Redesigning a minibinder against a PfkB family carbohydrate kinase

The target is a PfkB family carbohydrate kinase from Mycoplasmopsis cynos.

Target sequence: MKKNFNFSINNEKELINSMKTLQNFGAKNIIVSMDKNGSYLLTESNKLYKASIIKKVDVISATAAGDTMVSIFAANYLKTNNAAESLKLASSAVAGTVNSRWLGDSLKTKKFLSYINVEEL

Starting binder sequence: NEEEEEEEGGEPITVIAFFELLDDDGNVVEFVLDAFSNGSVRQFVIDEADRRALPVDIDIPERHKREFLRAVRRFIRRLLQ

Structure prediction before any mutation:
Amino acid sequence: MKKNFNFSINNEKELINSMKTLQNFGAKNIIVSMDKNGSYLLTESNKLYKASIIKKVDVISATAAGDTMVSIFAANYLKTNNAAESLKLASSAVAGTVNSRWLGDSLKTKKFLSYINVEEL
Amino acid sequence: NEEEEEEEGGEPITVIAFFELLDDDGNVVEFVLDAFSNGSVRQFVIDEADRRALPVDIDIPERHKREFLRAVRRFIRRLLQ
């Protein structure tokens, strides 16, 4: 339960600082995924992105969500070197996967692109 | 409630970290640690030729791995409070 917006901002600042600390251990890119609360990406160039789910996604099975995020982000980032695009695509694929009994396919990923907003912070 | 099937999504927090390691030939190998709030960890190697993350059980320097995972566990605990 949140009483005001300032509490949410404090939690976000703490999250970002912790990601930077983890990056100092040698990670180049870090994603923190919080289910329906979205995800954050701190890139190797110190850019920070937030992915938000802006339309309702009916969750049928979350079993493959983590593997999907890793697999799709890595594949697209290798292809494009575009961190924001990769986060959006991976988050959309996760939405498709959790909205399916089986692994999401490319058609569901394309559908869920409009459900994911990625902003630079 | 972390049974085989969950109704409202997966683990509340996951941390995915991408690392670059050098192999014996000096080629860049990308490695991924995927840490869940329930304490489990998965490991992947990025296959650049097929553009895939492949689950693996490979050793990165154990000291580095332990220190990073300890930091991740503290981080997750703070977020769950």

All structures and outcomes here come from a structure prediction model rather than from measurement, and real binding may differ.

Does the binder attach better after F19L + F44A? No, it is predicted to attach far less well. In the starting design, our baseline, binder F19 lies against the target's loop residues G26 and A27, while binder F44, on another strand, covers the target's helical D67 and V70. With both rings gone, the binder cannot be placed reliably. Lost packing surface is a plausible cause, but this round cannot divide the blame between the changes.

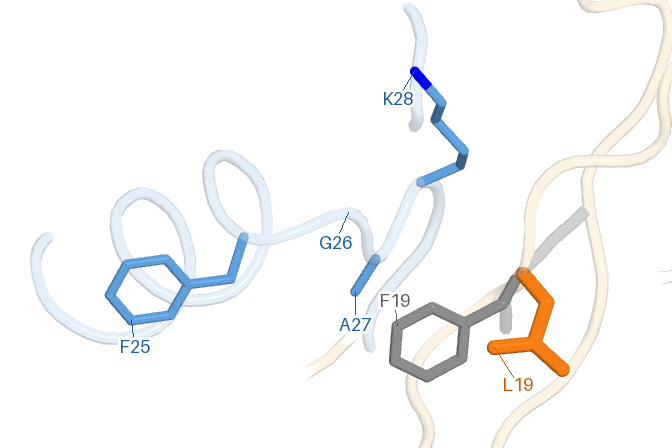
F19L beside target F25, G26, A27 and K28, with the old side chain in gray, the new one in orange and target residues in blue. Here and below, any dashes link polar atoms that lie close in one sampled model; the text counts only contacts that most of the models share.

Does I16L make a better, worse or equivalent binder? A worse one, by prediction, so I16 stays. This binder strand residue forms a backbone hydrogen bond with target I31 and packs against target I31, M69 and V70. Leucine keeps all of that. Elsewhere, binder D34 loses target V70, and binder I46 trades target L78 for A74. Isoleucine branches close to the backbone and suits strands, so leucine may subtly disturb the fit despite having the same partners.

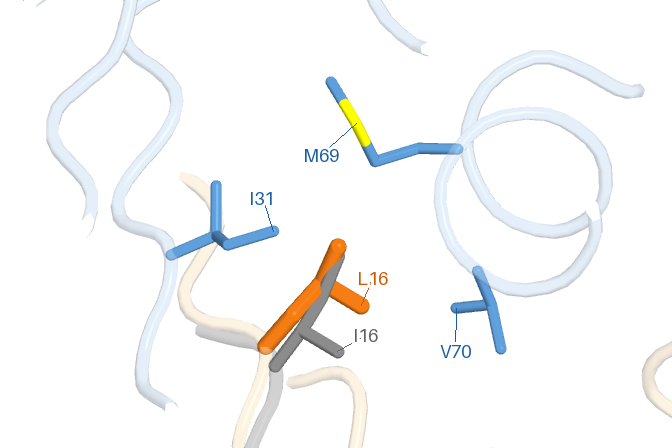
I16L with target I31, M69 and V70.

Should F68I be carried forward? No, it is predicted to undermine binding. From the binder's helix, F68 rests against L22 and F25 on a target helix. Isoleucine loses target L22 and only grazes F25, and a new contact between binder I46 and target A74 does not compensate. Being hydrophobic seems insufficient here, probably because it takes the ring's reach to span the gap.

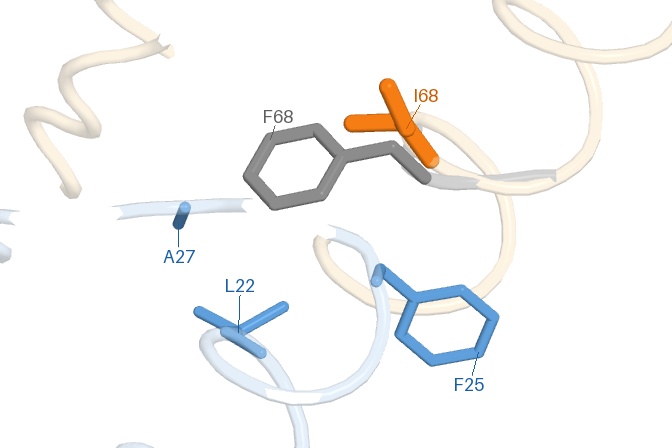
F68I with target L22, F25 and A27.

Is attachment any stronger with G10R + E11R? No, it is modelled as about the same, and the baseline stands. Binder position 10 has no lasting contact as either residue. Binder E11 only brushes target D35, which shares its negative charge, whereas R11 forms a salt bridge with it. That pairing may earn little because water competes for the charges and a loop must give up freedom to hold them together.

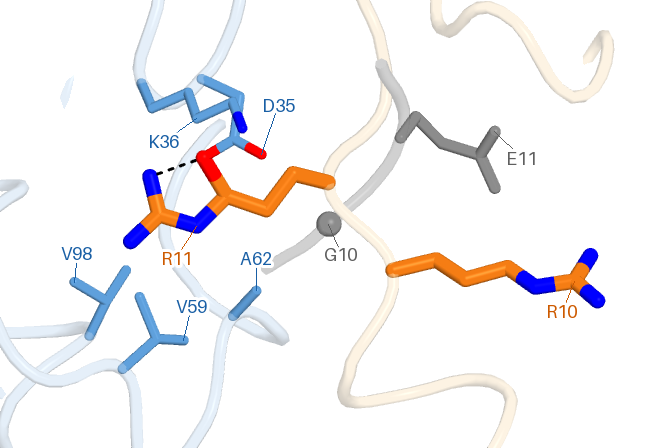
G10R + E11R with target D35, K36, V59, A62 and V98.

How does F19I + R78I compare: better, worse or equivalent? The prediction is a worse binder, and neither change is kept. Binder I19 still meets target G26 and A27, and binder I78 reaches target E14 where arginine had no stable partner. Binder F18 also gains target A74, and binder D34 is no longer close to the like charge of target D67. However, binder F68 loses target F25. That loss may outweigh the gains, though it cannot be assigned to either change alone.

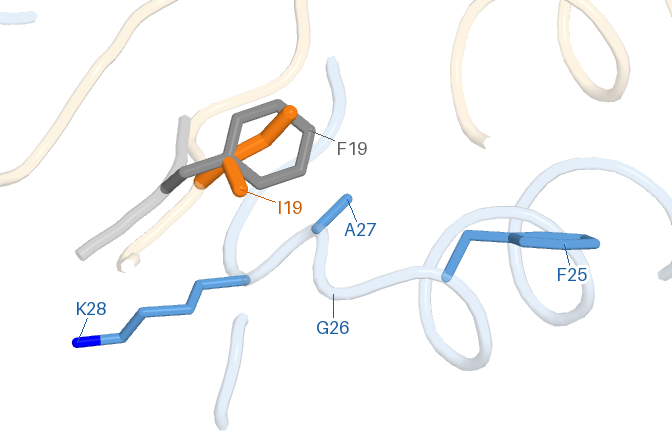
F19I with target F25, G26, A27 and K28.

Is F44N worth adopting? No, it is expected to weaken binding. Where the binder's phenylalanine covered target D67 and V70, the smaller, polar asparagine holds on to nothing, although binder I46 picks up target A74. This change tests position 44 by itself, and it suggests that a broad side chain is useful for shielding the target's hydrophobic V70.

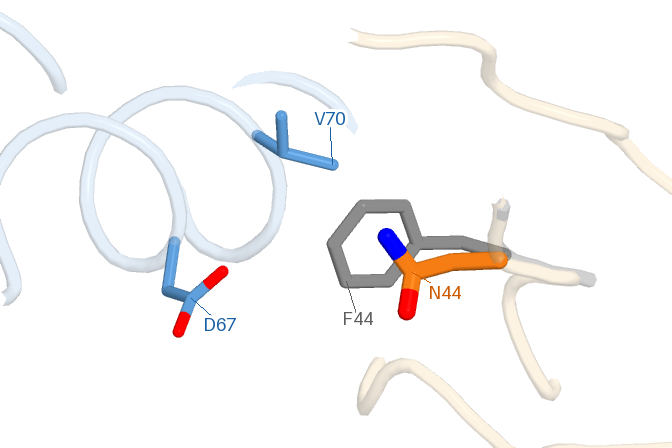
F44N with target D67 and V70.

Does the binder hold on better with E48F + F75Y? No, its predicted hold is much poorer, and the pair is dropped. In the baseline, binder E48 just skims target L78, while binder F75 nestles among target L15, S18, L22 and V32. The variant has no dependable bound arrangement to inspect. Tyrosine's hydroxyl could be costly in that largely nonpolar pocket, but E48F may also contribute.

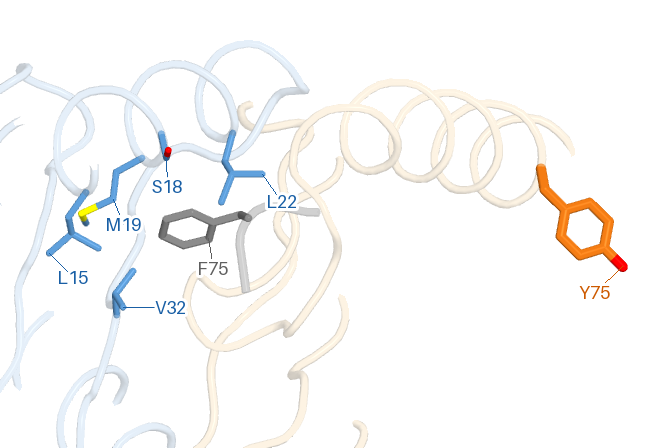
F75Y, with the variant laid onto the earlier design's pose, among target L15, S18, M19, L22 and V32.

Is the binder with E8I + I13M better, worse or equivalent? Equivalent in the prediction, so the baseline is unchanged. Binder position 8 has no regular partner before or after. Binder I13 touches target M34, and the longer methionine keeps that contact while extending to target V32. Binder F68 also gains target A27. Extra contacts evidently need not improve a design.

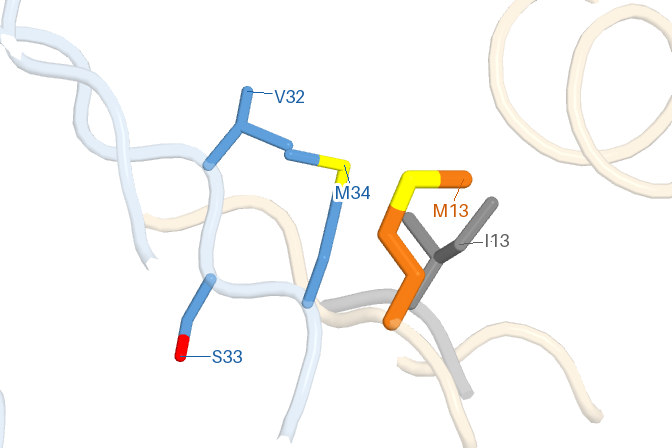
I13M with target V32, S33 and M34.

Should F19D join the design? No, it is predicted to damage binding severely. Aspartate leaves the ring's place on target G26 and A27 for target K28, and the binder shifts. Binder F18 loses its backbone hydrogen bond with target K28, binder E20 stops packing against that lysine, and binder V32 comes off target V70.

New contacts appear, from binder F18 to target N29 and I31 and from binder F31 to target Y77, without rescuing the design. The likely lesson is that F19's flat, nonpolar face helps hold the binder's strand in position, which a small charged group cannot do.

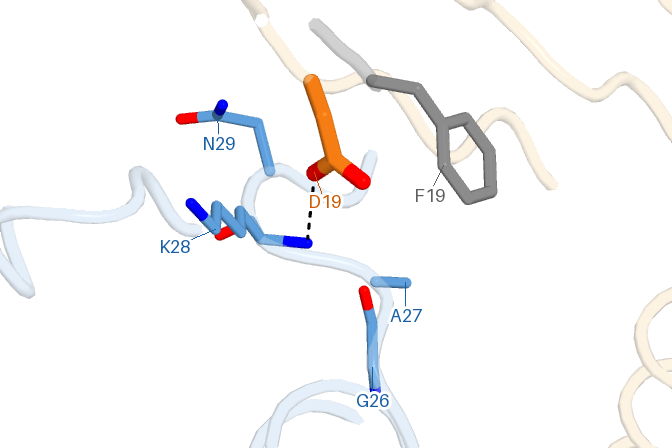
F19D, with the old binder laid onto the new pose, beside target G26, A27, K28 and N29.

Does E4L help the binder attach? Yes, it is predicted to attach better, and this design becomes the baseline. Position 4 sits in a binder loop, where neither glutamate nor leucine keeps in contact with the target. The contacts therefore do not explain the gain. Removing a charge from the binder's very acidic opening stretch might act indirectly.

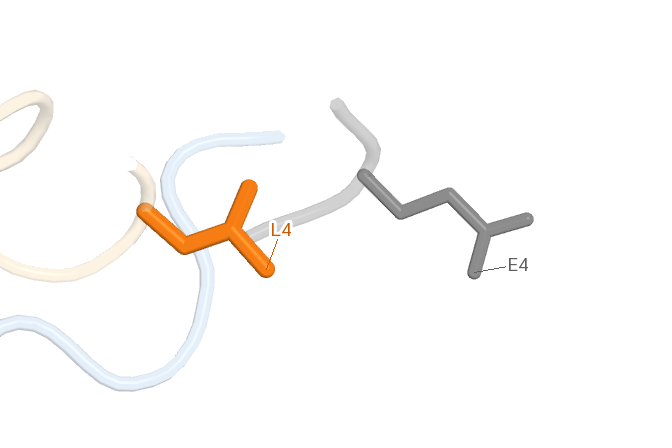
E4L, with the old binder laid onto the new pose and no target residue near enough to draw.

Better, worse or equivalent: where does F44W fall? It is computed to be equivalent, so F44 remains. In the new baseline, binder F44 rests on target V70, and tryptophan covers both V70 and target D67. Set beside the asparagine result, this suggests that the position needs a large nonpolar surface and that phenylalanine already supplies enough.

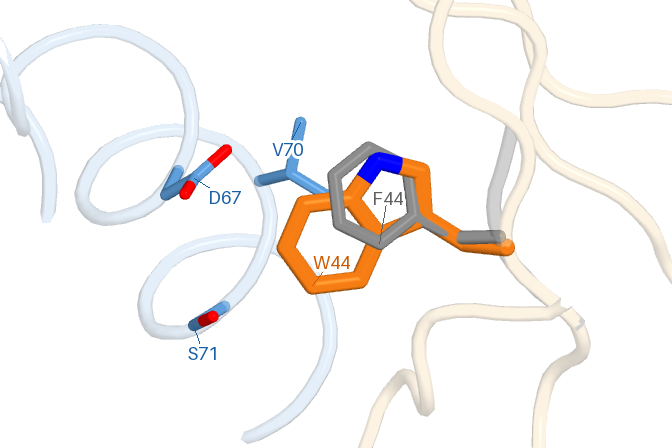
F44W with target D67, V70 and S71.

Does L80W deserve a place in the baseline? No, it lowers predicted binding. Near the end of the binder's helix, L80 makes only glancing contact with target F5, while tryptophan settles against target K3 and F5. Those added contacts do not account for the decline, though the bulky ring may be awkward to accommodate beside the target's N-terminal end.

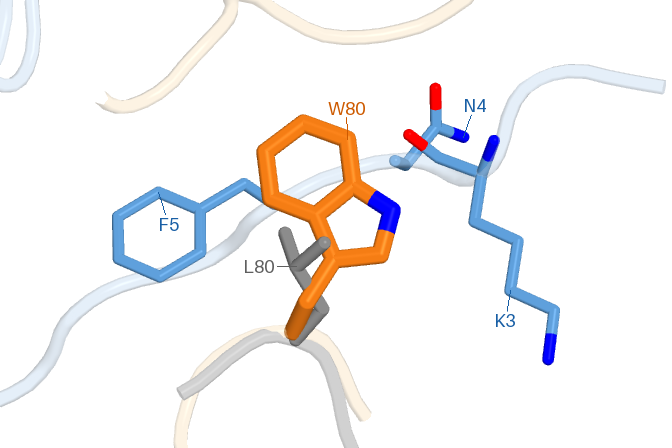
L80W with target K3, N4 and F5.

Would the binder attach more firmly with E48R? No, it is expected to attach about as before, and E48 stays. In this binder loop, glutamate scarcely reaches target L78, while arginine's long side chain lies against it. Leucine offers no charge to pair with, which may be why reversing the binder's charge here matters so little.

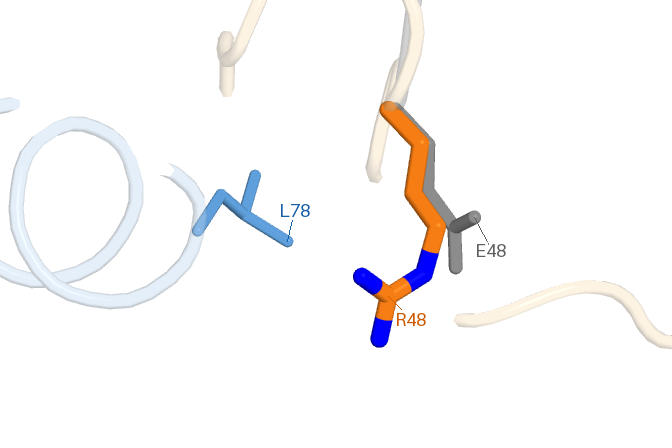
E48R with target L78.

Does D34E leave the binder better, worse or equivalent? Equivalent, as modelled, so it is not adopted. Binder D34 sits on a strand against target V70. The longer glutamate retains that contact and adds target G66, but it also brings its negative charge close to target D67. Added packing and added repulsion may roughly cancel.

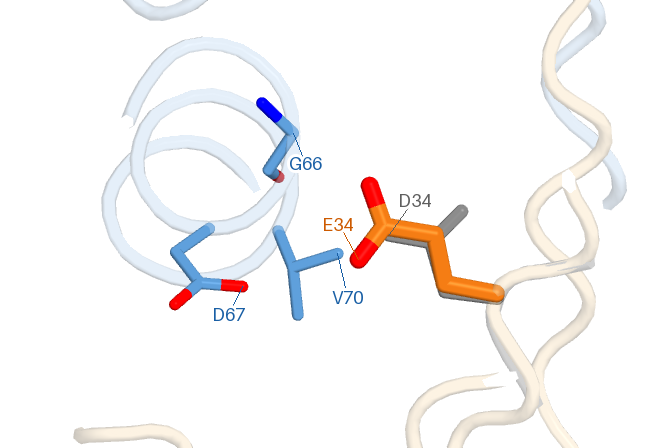
D34E with target G66, D67 and V70.

Should I16L go in now that E4L is present? No, it is again predicted to weaken binding. Leucine preserves the backbone hydrogen bond to target I31 and the packing with target M69 and V70. It even adds packing against I31, and binder R51 gains target A75. Yet binder D34 loses target V70, just as before. The repeat supports the idea that side-chain shape matters at position 16, since the two residues are otherwise so alike.

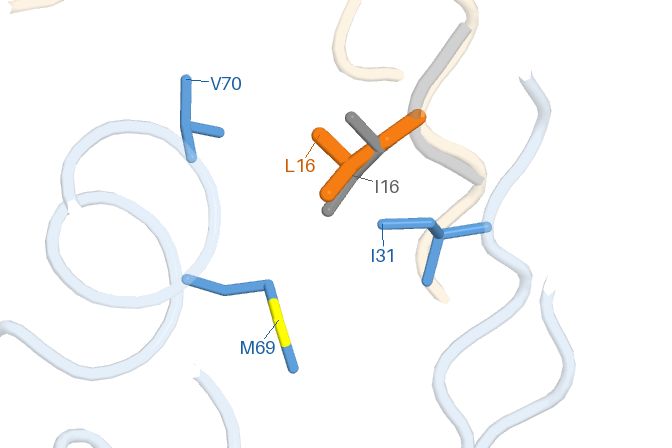
I16L in the E4L design, with target I31, M69 and V70.

Does N1Q + K65L improve attachment? Yes, the binder is predicted to attach better, and both changes join E4L in the baseline. Binder N1 had no persistent contact, and Q1 only brushes target V59. Position 65, on the binder's helix, has no steady partner as lysine or leucine. Elsewhere, binder R51 gains target A75 and binder I46 loses target L78. These contacts offer no clear explanation, although leucine might help settle the helix that carries binder F68 and F75.

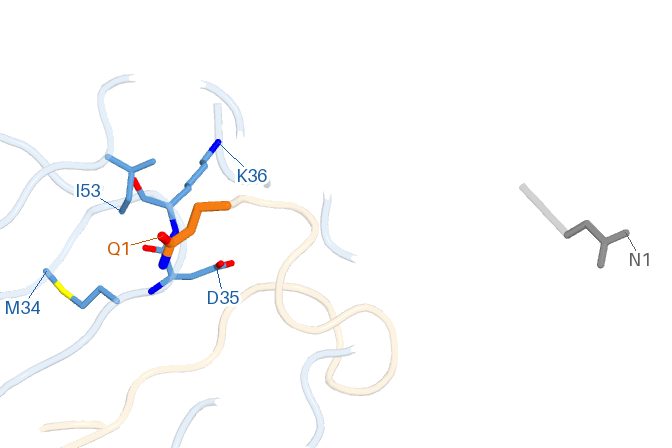
N1Q, with the old binder laid onto the new pose, and target M34, D35, K36 and I53.

Is the reversal Q1N better, worse or equivalent? Predicted binding is equivalent, so the baseline keeps Q1. Asparagine gives up the faint touch on target V59, and binder D34 ends up near the like charge of target D67. Because the advantage survives with position 1 restored, K65L is the likely source of the previous round's gain.

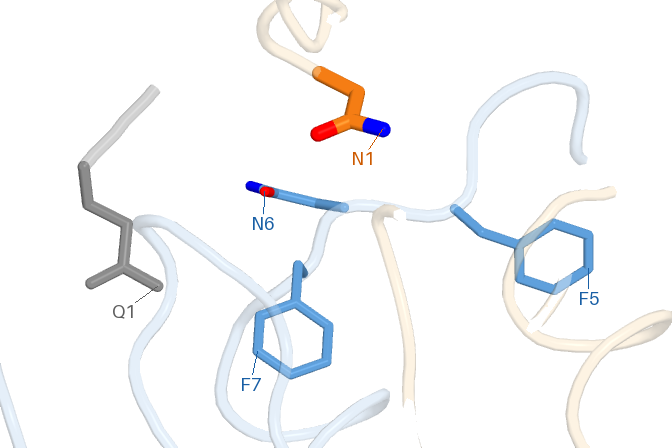
Q1N, with the old binder laid onto the new pose, and target F5, N6 and F7.

The best design overall is N1Q + E4L + K65L. It has a confidently modelled interface and is predicted to be a far better binder than the starting design.

Final binder sequence: QEELEEEEGGEPITVIAFFELLDDDGNVVEFVLDAFSNGSVRQFVIDEADRRALPVDIDIPERHLREFLRAVRRFIRRLLQ

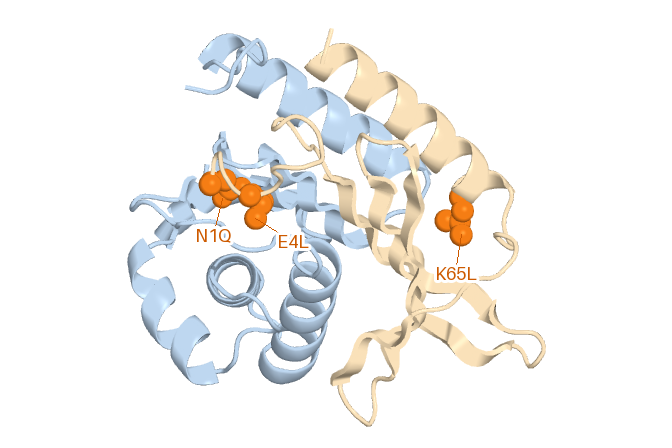
The whole final complex, with the target in pale blue, the binder in pale orange and the side chains of N1Q + E4L + K65L as orange spheres.

For this target, the predictions favor a binder strand that pairs with the target's own: binder T14, I16 and F18 make backbone hydrogen bonds along target S33, I31, N29 and K28. They prefer isoleucine at binder position 16, against target M69 and V70, and phenylalanine at 19, over target G26 and A27. Binder position 44 does best with a large aromatic side chain, phenylalanine or tryptophan, covering target V70. On the binder's helix, the favored design keeps F68 against target L22 and F25, and F75 in the neighboring nonpolar pocket. It also has salt bridges from binder E20 and E30 to target K28 and from binder R42 to target D67, although no round tests those positions.

The predictions argue against leucine at binder position 16, aspartate at 19, asparagine at 44, isoleucine at 68 and tryptophan at 80. Tyrosine at 75 is suspect too, though it appears only alongside another change. Extra contacts from the binder's loops bring little. What the predictions reward is leaving the interface's hydrophobic core intact and replacing charged residues with leucine at binder position 4 and probably 65, neither of which steadily touches the target.